# Nanobody replacements against an HMA domain-containing protein

A tryptophan, the only one in the target sequence, sat in a loop of this HMA domain-containing protein beside two acidic residues. The site continued across neighbouring strands to a proline-rich tail. All structures and binding effects described here were computed, and none was measured.

Target: MTQLEVLYRYEQHPTEAAMLALGNAREVYGVRRIHIDKEWKTILVEYDATRLNKQVVSQLLRRAGVDLVEEMPLIPPQPPAETPATSAAPAAPAK

Starting nanobody: QVQLVESGGGLVQPGRSLRLSCAASGYSSTILIMAWYRQAPGKQRELVASITITGRANYADSVKGRFTISRDNGKNTVYLQMNSLKPEDTAVYYCNVYTSPYWGQGTQVTVSS

Backbone model:
Amino acid sequence: MTQLEVLYRYEQHPTEAAMLALGNAREVYGVRRIHIDKEWKTILVEYDATRLNKQVVSQLLRRAGVDLVEEMPLIPPQPPAETPATSAAPAAPAK
Amino acid sequence: QVQLVESGGGLVQPGRSLRLSCAASGYSSTILIMAWYRQAPGKQRELVASITITGRANYADSVKGRFTISRDNGKNTVYLQMNSLKPEDTAVYYCNVYTSPYWGQGTQVTVSS
């Protein structure tokens, strides 16, 4: 038994129909669990790698209506040293 | 609205232990991946450990075998157990929700002989 995880980012929030279809996707052999973070638009799928691969998982999500944009690494990256977009200095926190 | 509060830092001698906690509040859904980073003076912030909602943990090579990350999904809280501390572990430790742009204020860990 080889259980893997894959993380995707999506753009549009899934419709009610897509959420229902995701419930049905959980019944597909080899899909174990589907977790969604609606706050940051990410979806994590646990799957049996002896039955499925990432290409099939992404197809299942897209067929259900999930607007997948990219696969995200499961291990958070180091903060980028040069990108000005990370000027996430806490200037936005409560002052 | 999302807030991250780190705690548990302090000044300790080499070889001692500390346990850090980070509570995430204002979050309406289950957090998929939580992580600890650290930043030493004059260095870039680096990933120390991460843990997925399923309990799969990853560690930087420099802390593997000494640090243990764990989480309480019911509380959206992540912990970092730091054993066998070394002076090189001295840093401000931050928690972060991947892929959130928000960071807490951090908690200082100082290991000195």

Positions were numbered sequentially along each chain, without an antibody numbering scheme. Initially, the binder's CDR1 and CDR3 met target Trp40, CDR2 lay against the strands, and framework residues lined the tail. Each candidate was built from the running best and compared with it.

## p.Leu32Trp and p.Arg56Asn

Combining p.Leu32Trp in CDR1 with p.Arg56Asn in CDR2 gave a large predicted loss. Binder Leu32 had nestled against target His35, Asp37, Thr42 and Ile43, while Arg56 only grazed the target. Tryptophan may have been too bulky, but no reliable pose emerged to test this.

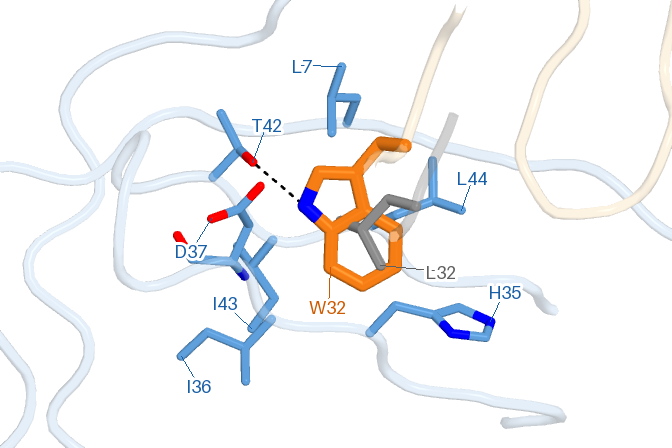
The p.Leu32Trp replacement near target His35, Asp37, Thr42 and Ile43, with the old side chain gray, the new one orange and target residues blue. Each close-up shows one of several predicted models, with close polar atoms joined by dashes; the text goes by what most predictions agree on, which may be fewer bonds.

## p.Thr99Tyr

The CDR3 replacement p.Thr99Tyr left predicted binding about level. Threonine had skimmed target Trp40, Thr42 and Met72. Tyrosine packed against all three and hydrogen-bonded to target Arg9, yet the fuller contact did not displace the starting design.

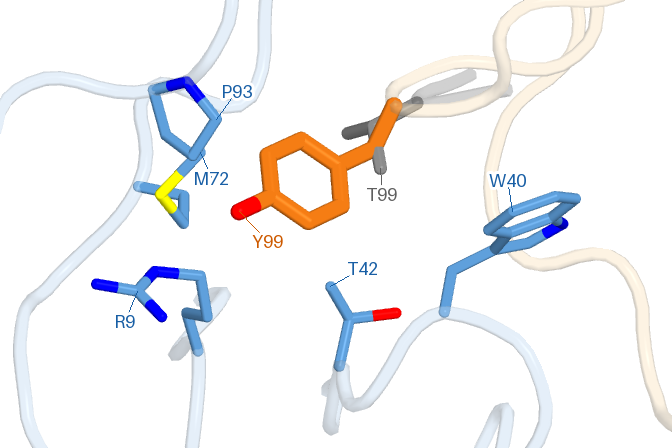
The p.Thr99Tyr replacement with target Arg9, Trp40, Thr42 and Met72.

## p.Asn58Phe

Predicted binding hardly moved with p.Asn58Phe in CDR2, and it was not kept. Both side chains rested on target Ile75, so the hydrophobic ring found no additional partner.

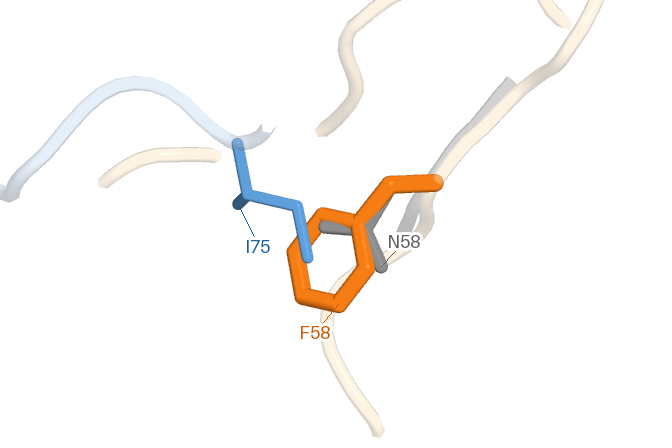
The p.Asn58Phe replacement beside target Ile75.

## p.Ser50Asp and p.Tyr102Trp

Together, p.Ser50Asp in CDR2 and p.Tyr102Trp in CDR3 were predicted to diminish binding sharply. The serine had touched target Pro76, and the tyrosine target Trp40. Charge beside proline or a larger ring could have been responsible, but the complex could not be modelled with confidence.

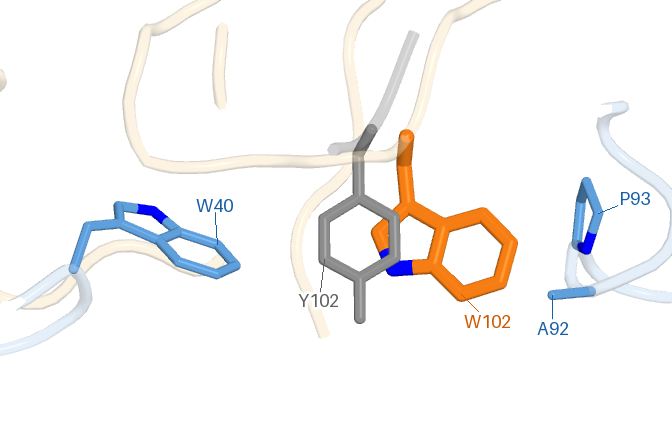
The p.Tyr102Trp replacement near target Trp40, overlaid on the earlier design's pose.

## p.Ser29Tyr and p.Ile53Tyr

The candidate with p.Ser29Tyr in CDR1 and p.Ile53Tyr in CDR2 was expected to be a weaker binder. Position 29 traded a hydrogen bond to target Asp37 for packing on Lys38 and Glu39, while position 53 stayed on target His35. Neither ring's effect was isolated.

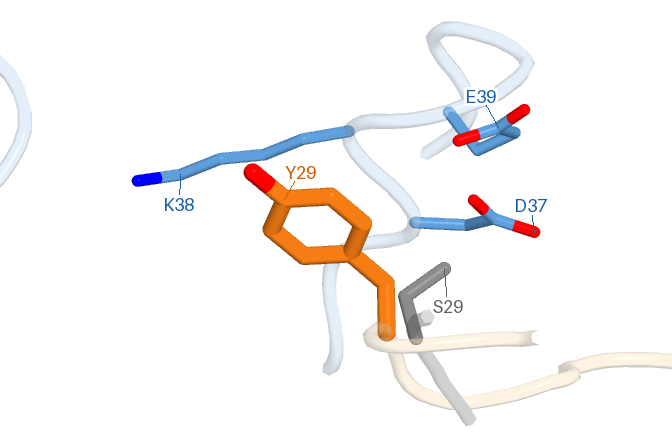
The p.Ser29Tyr replacement with target Asp37, Lys38 and Glu39.

## p.Ala35Trp and p.Arg56Tyr

A large predicted loss followed p.Ala35Trp in CDR1 with p.Arg56Tyr in CDR2. The alanine had sat just within reach of target Pro76, and the arginine had brushed target Glu5 and Leu74. Crowding was plausible, though no dependable pose was obtained.

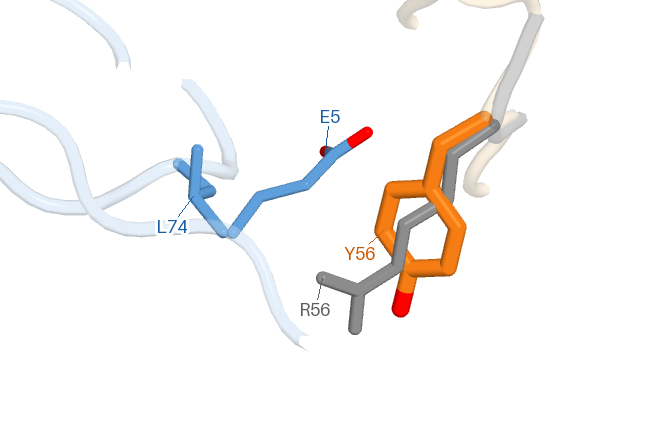
The p.Arg56Tyr replacement near target Glu5 and Leu74, overlaid on the earlier design's pose.

## p.Thr54Lys and p.Ser100Phe

Pairing p.Thr54Lys in CDR2 with p.Ser100Phe in CDR3 was predicted to diminish binding. Lysine stayed against target Glu5 and Glu46 but gave up threonine's hydrogen bond to Glu5 and formed no salt bridge. Phenylalanine took serine's place on target Trp40, while binder Tyr102 lost its contact there. Either disruption could have mattered.

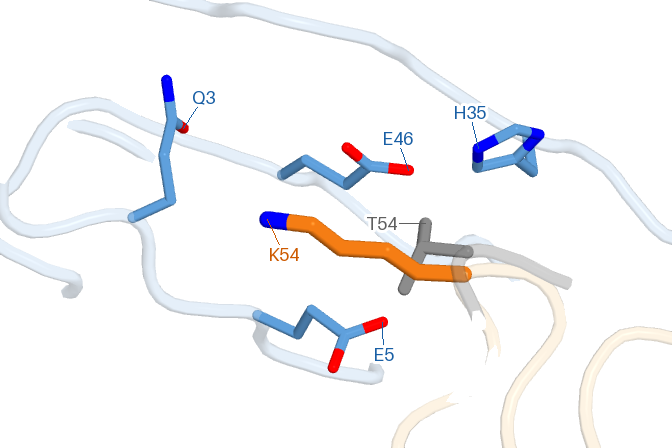
The p.Thr54Lys replacement with target Gln3, Glu5, His35 and Glu46.

## p.Ala35Val and p.Ser50Asp

Introducing p.Ala35Val alongside p.Ser50Asp produced a predicted loss. Both new side chains packed on target Pro76, but binder Ile33 came away from target Leu74 and Pro76. Added bulk or charge may have unsettled this nonpolar patch.

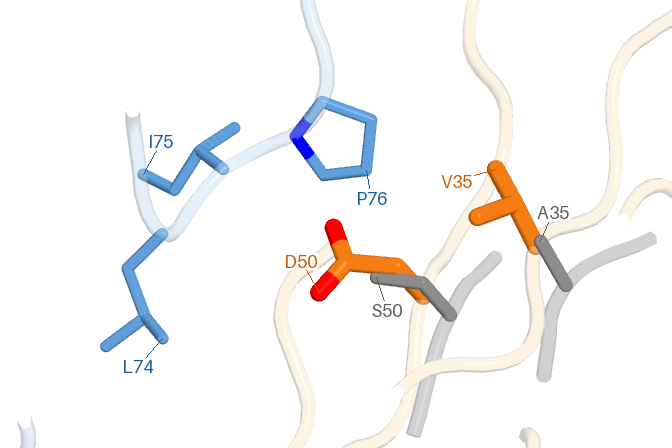
The p.Ala35Val and p.Ser50Asp replacements by target Leu74, Ile75 and Pro76.

## p.Tyr98His

With p.Tyr98His in CDR3, predicted binding was essentially unchanged, and the starting design remained the running best. Histidine preserved the hydrogen bond to target Pro73's backbone and the packing on Pro76, but no longer reached Leu7 or Pro77. Elsewhere, binder Ser29 lost its bond to target Asp37, and binder Val2 met target Glu39.

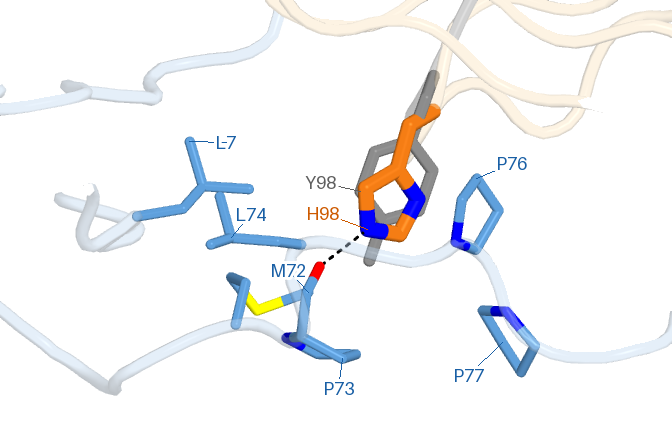
The p.Tyr98His replacement with target Leu7, Pro73, Pro76 and Pro77.

## p.Tyr27Arg and p.Thr99Tyr

The combination of p.Tyr27Arg in CDR1 and p.Thr99Tyr gave a predicted gain and became the running best. Binder Tyr27 had hydrogen-bonded to target Asp37 and Trp40, whereas arginine formed a salt bridge with target Glu39. Binder Tyr99 now hydrogen-bonded to Asp37 and packed on target Trp40 and Thr42. Since Tyr99 alone had been neutral, the benefit seemed to require arginine in this background, possibly because it freed Asp37.

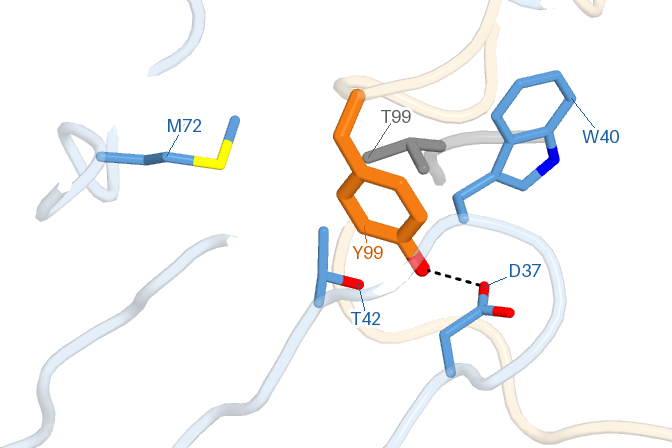
The p.Thr99Tyr replacement with target Asp37, Trp40, Thr42 and Met72.

## p.Ile33Thr and p.Pro101Val

With p.Ile33Thr in CDR1 and p.Pro101Val in CDR3, the candidate was expected to be a far weaker binder. The isoleucine had packed on target Leu74, and the proline on target Trp40 and Pro90. Lost hydrophobic surface or a looser loop might have contributed, but the pose was too uncertain to say.

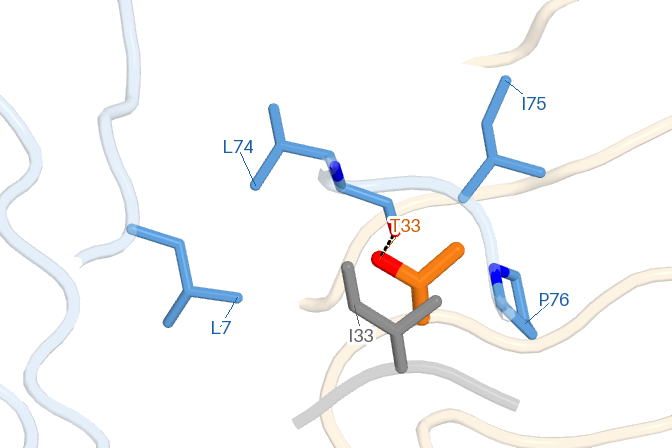
The p.Ile33Thr replacement near target Leu7, Leu74, Ile75 and Pro76.

## p.Ser29Gly and p.Thr54Asn

Together, p.Ser29Gly and p.Thr54Asn were predicted to boost binding, and both were carried forward. Glycine dropped serine's hydrogen bond to target Asp37 and made no steady contact. Asparagine kept the bond to target Glu5 and added one to His35, as suited an amide that can both donate and accept. Binder Arg56 also gained a salt bridge with target Glu46. This network was a plausible cause, although glycine's share was unknown.

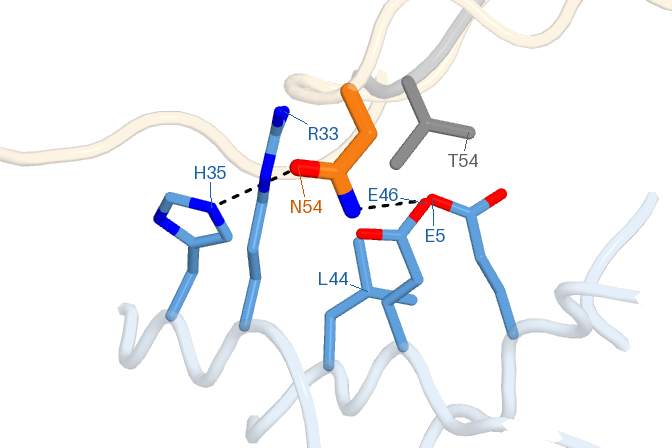
The p.Thr54Asn replacement with target Glu5, His35 and Glu46.

## p.Thr30Asn and p.Asn54Tyr

Adding p.Thr30Asn in CDR1 and p.Asn54Tyr made little predicted difference, and neither was retained. Binder Asn30 turned a glancing contact into a hydrogen bond with target Ile36's backbone. Binder Tyr54 spread across the strands, bonding to the backbone of target Arg33, Ile34, His35 and Leu44. However, the bond from position 54 to target Glu5 disappeared, as did binder Arg56's salt bridge with target Glu46, perhaps offsetting the additions.

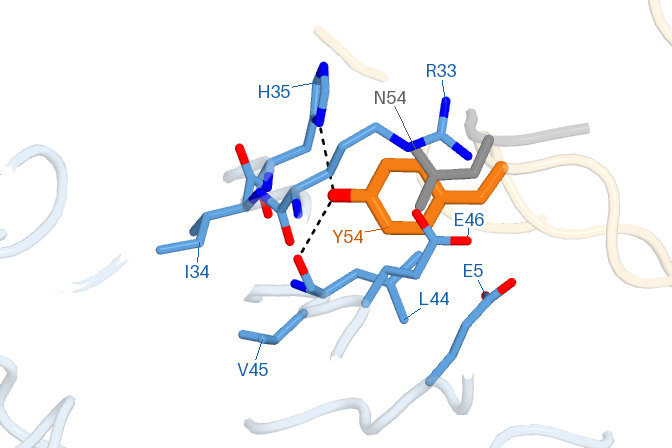
The p.Asn54Tyr replacement with target Glu5, Arg33, His35, Leu44 and Glu46.

## p.Tyr98Trp

The p.Tyr98Trp candidate was expected to bind about as well as the running best, which stayed in place. Tryptophan kept the backbone hydrogen bond to target Pro73 and the packing on Pro76 and Pro77, but lost Leu7. Every ring tried here had made that bond, which may explain the tolerance.

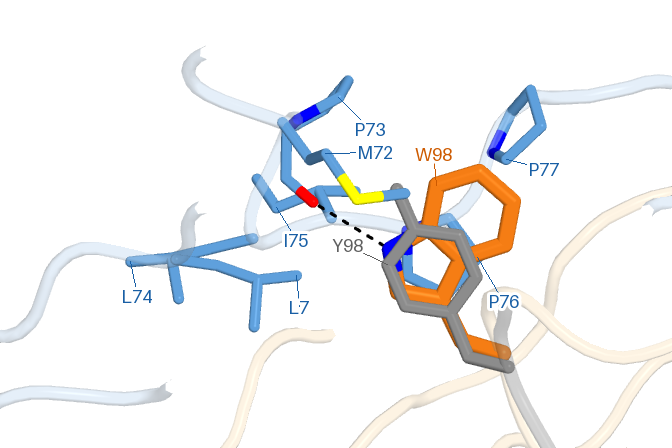
The p.Tyr98Trp replacement with target Leu7, Pro73, Pro76 and Pro77.

## p.Ala35Lys

On its own, p.Ala35Lys caused a large predicted loss. Lysine only grazed target Pro76 and Pro80, and the pose shifted. Binder Leu32 left target Ile43 and Leu44, and binder Tyr37 lost its hydrogen bond to target Pro77's backbone. Every candidate enlarging position 35 had fared worse, suggesting little spare room.

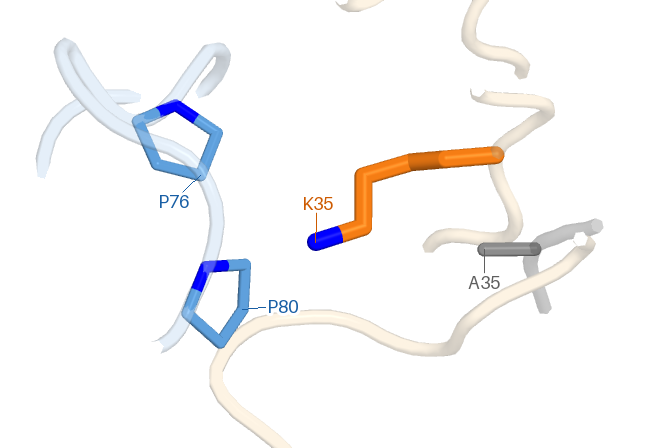
The p.Ala35Lys replacement near target Pro76 and Pro80.

## p.Arg27Tyr

Restoring tyrosine with p.Arg27Tyr was predicted to boost binding, and the replacement was kept. Arginine's salt bridges with target Asp37 and Glu39 gave way to packing on both and a hydrogen bond to Asp37. Binder Ser28 gained hydrogen bonds to Glu39. Position 27's preference apparently depended on its background, which now included Gly29 and Asn54.

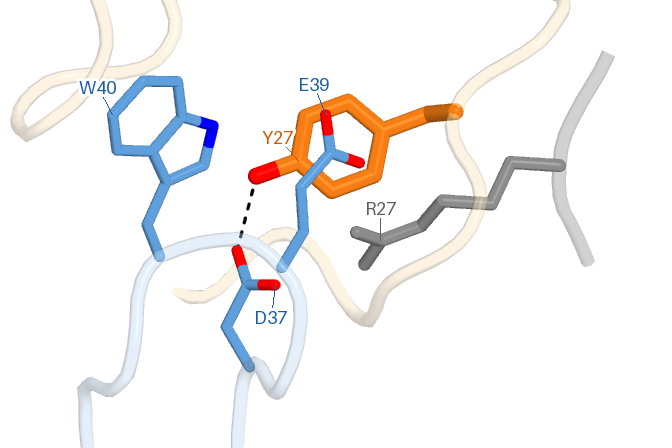
The p.Arg27Tyr replacement with target Asp37, Glu39 and Trp40.

## The resulting design

That candidate was the overall best, carrying p.Ser29Gly, p.Thr54Asn and p.Thr99Tyr. It showed a large predicted gain over the start and a confidently modelled interface.

Final nanobody: QVQLVESGGGLVQPGRSLRLSCAASGYSGTILIMAWYRQAPGKQRELVASITINGRANYADSVKGRFTISRDNGKNTVYLQMNSLKPEDTAVYYCNVYYSPYWGQGTQVTVSS

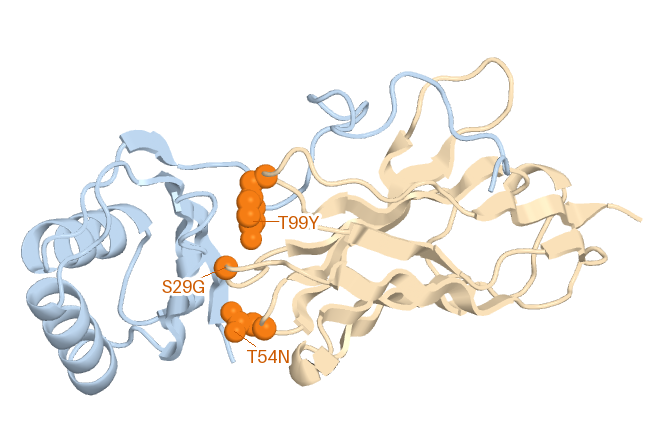
The final complex, with the target pale blue, the binder pale orange and side chains differing from the start as orange spheres.

## What the predictions favored

At the target's Asp37–Trp40 loop, the predictions favored tyrosines at binder positions 27, 99 and 102, combining ring packing with hydrogen bonds, alongside Ser100 and Pro101 against Trp40. On the strands, they favored binder Leu32 for packing, with polar Asn54 and positively charged Arg56 facing target Glu5, His35 and Glu46.

Along the tail, the favored design kept hydrophobic Ile33 on target Leu74, a hydrogen-bonding ring at binder position 98, and framework Tyr37, Leu47 and Trp103 against the prolines. Small residues remained at binder positions 29, 35 and 50.

The clearest thing to avoid was a long, charged side chain at binder position 35. Other enlargements there, and aspartate at position 50, were disfavored only in pairs. Extra contacts alone did not reliably improve predicted binding.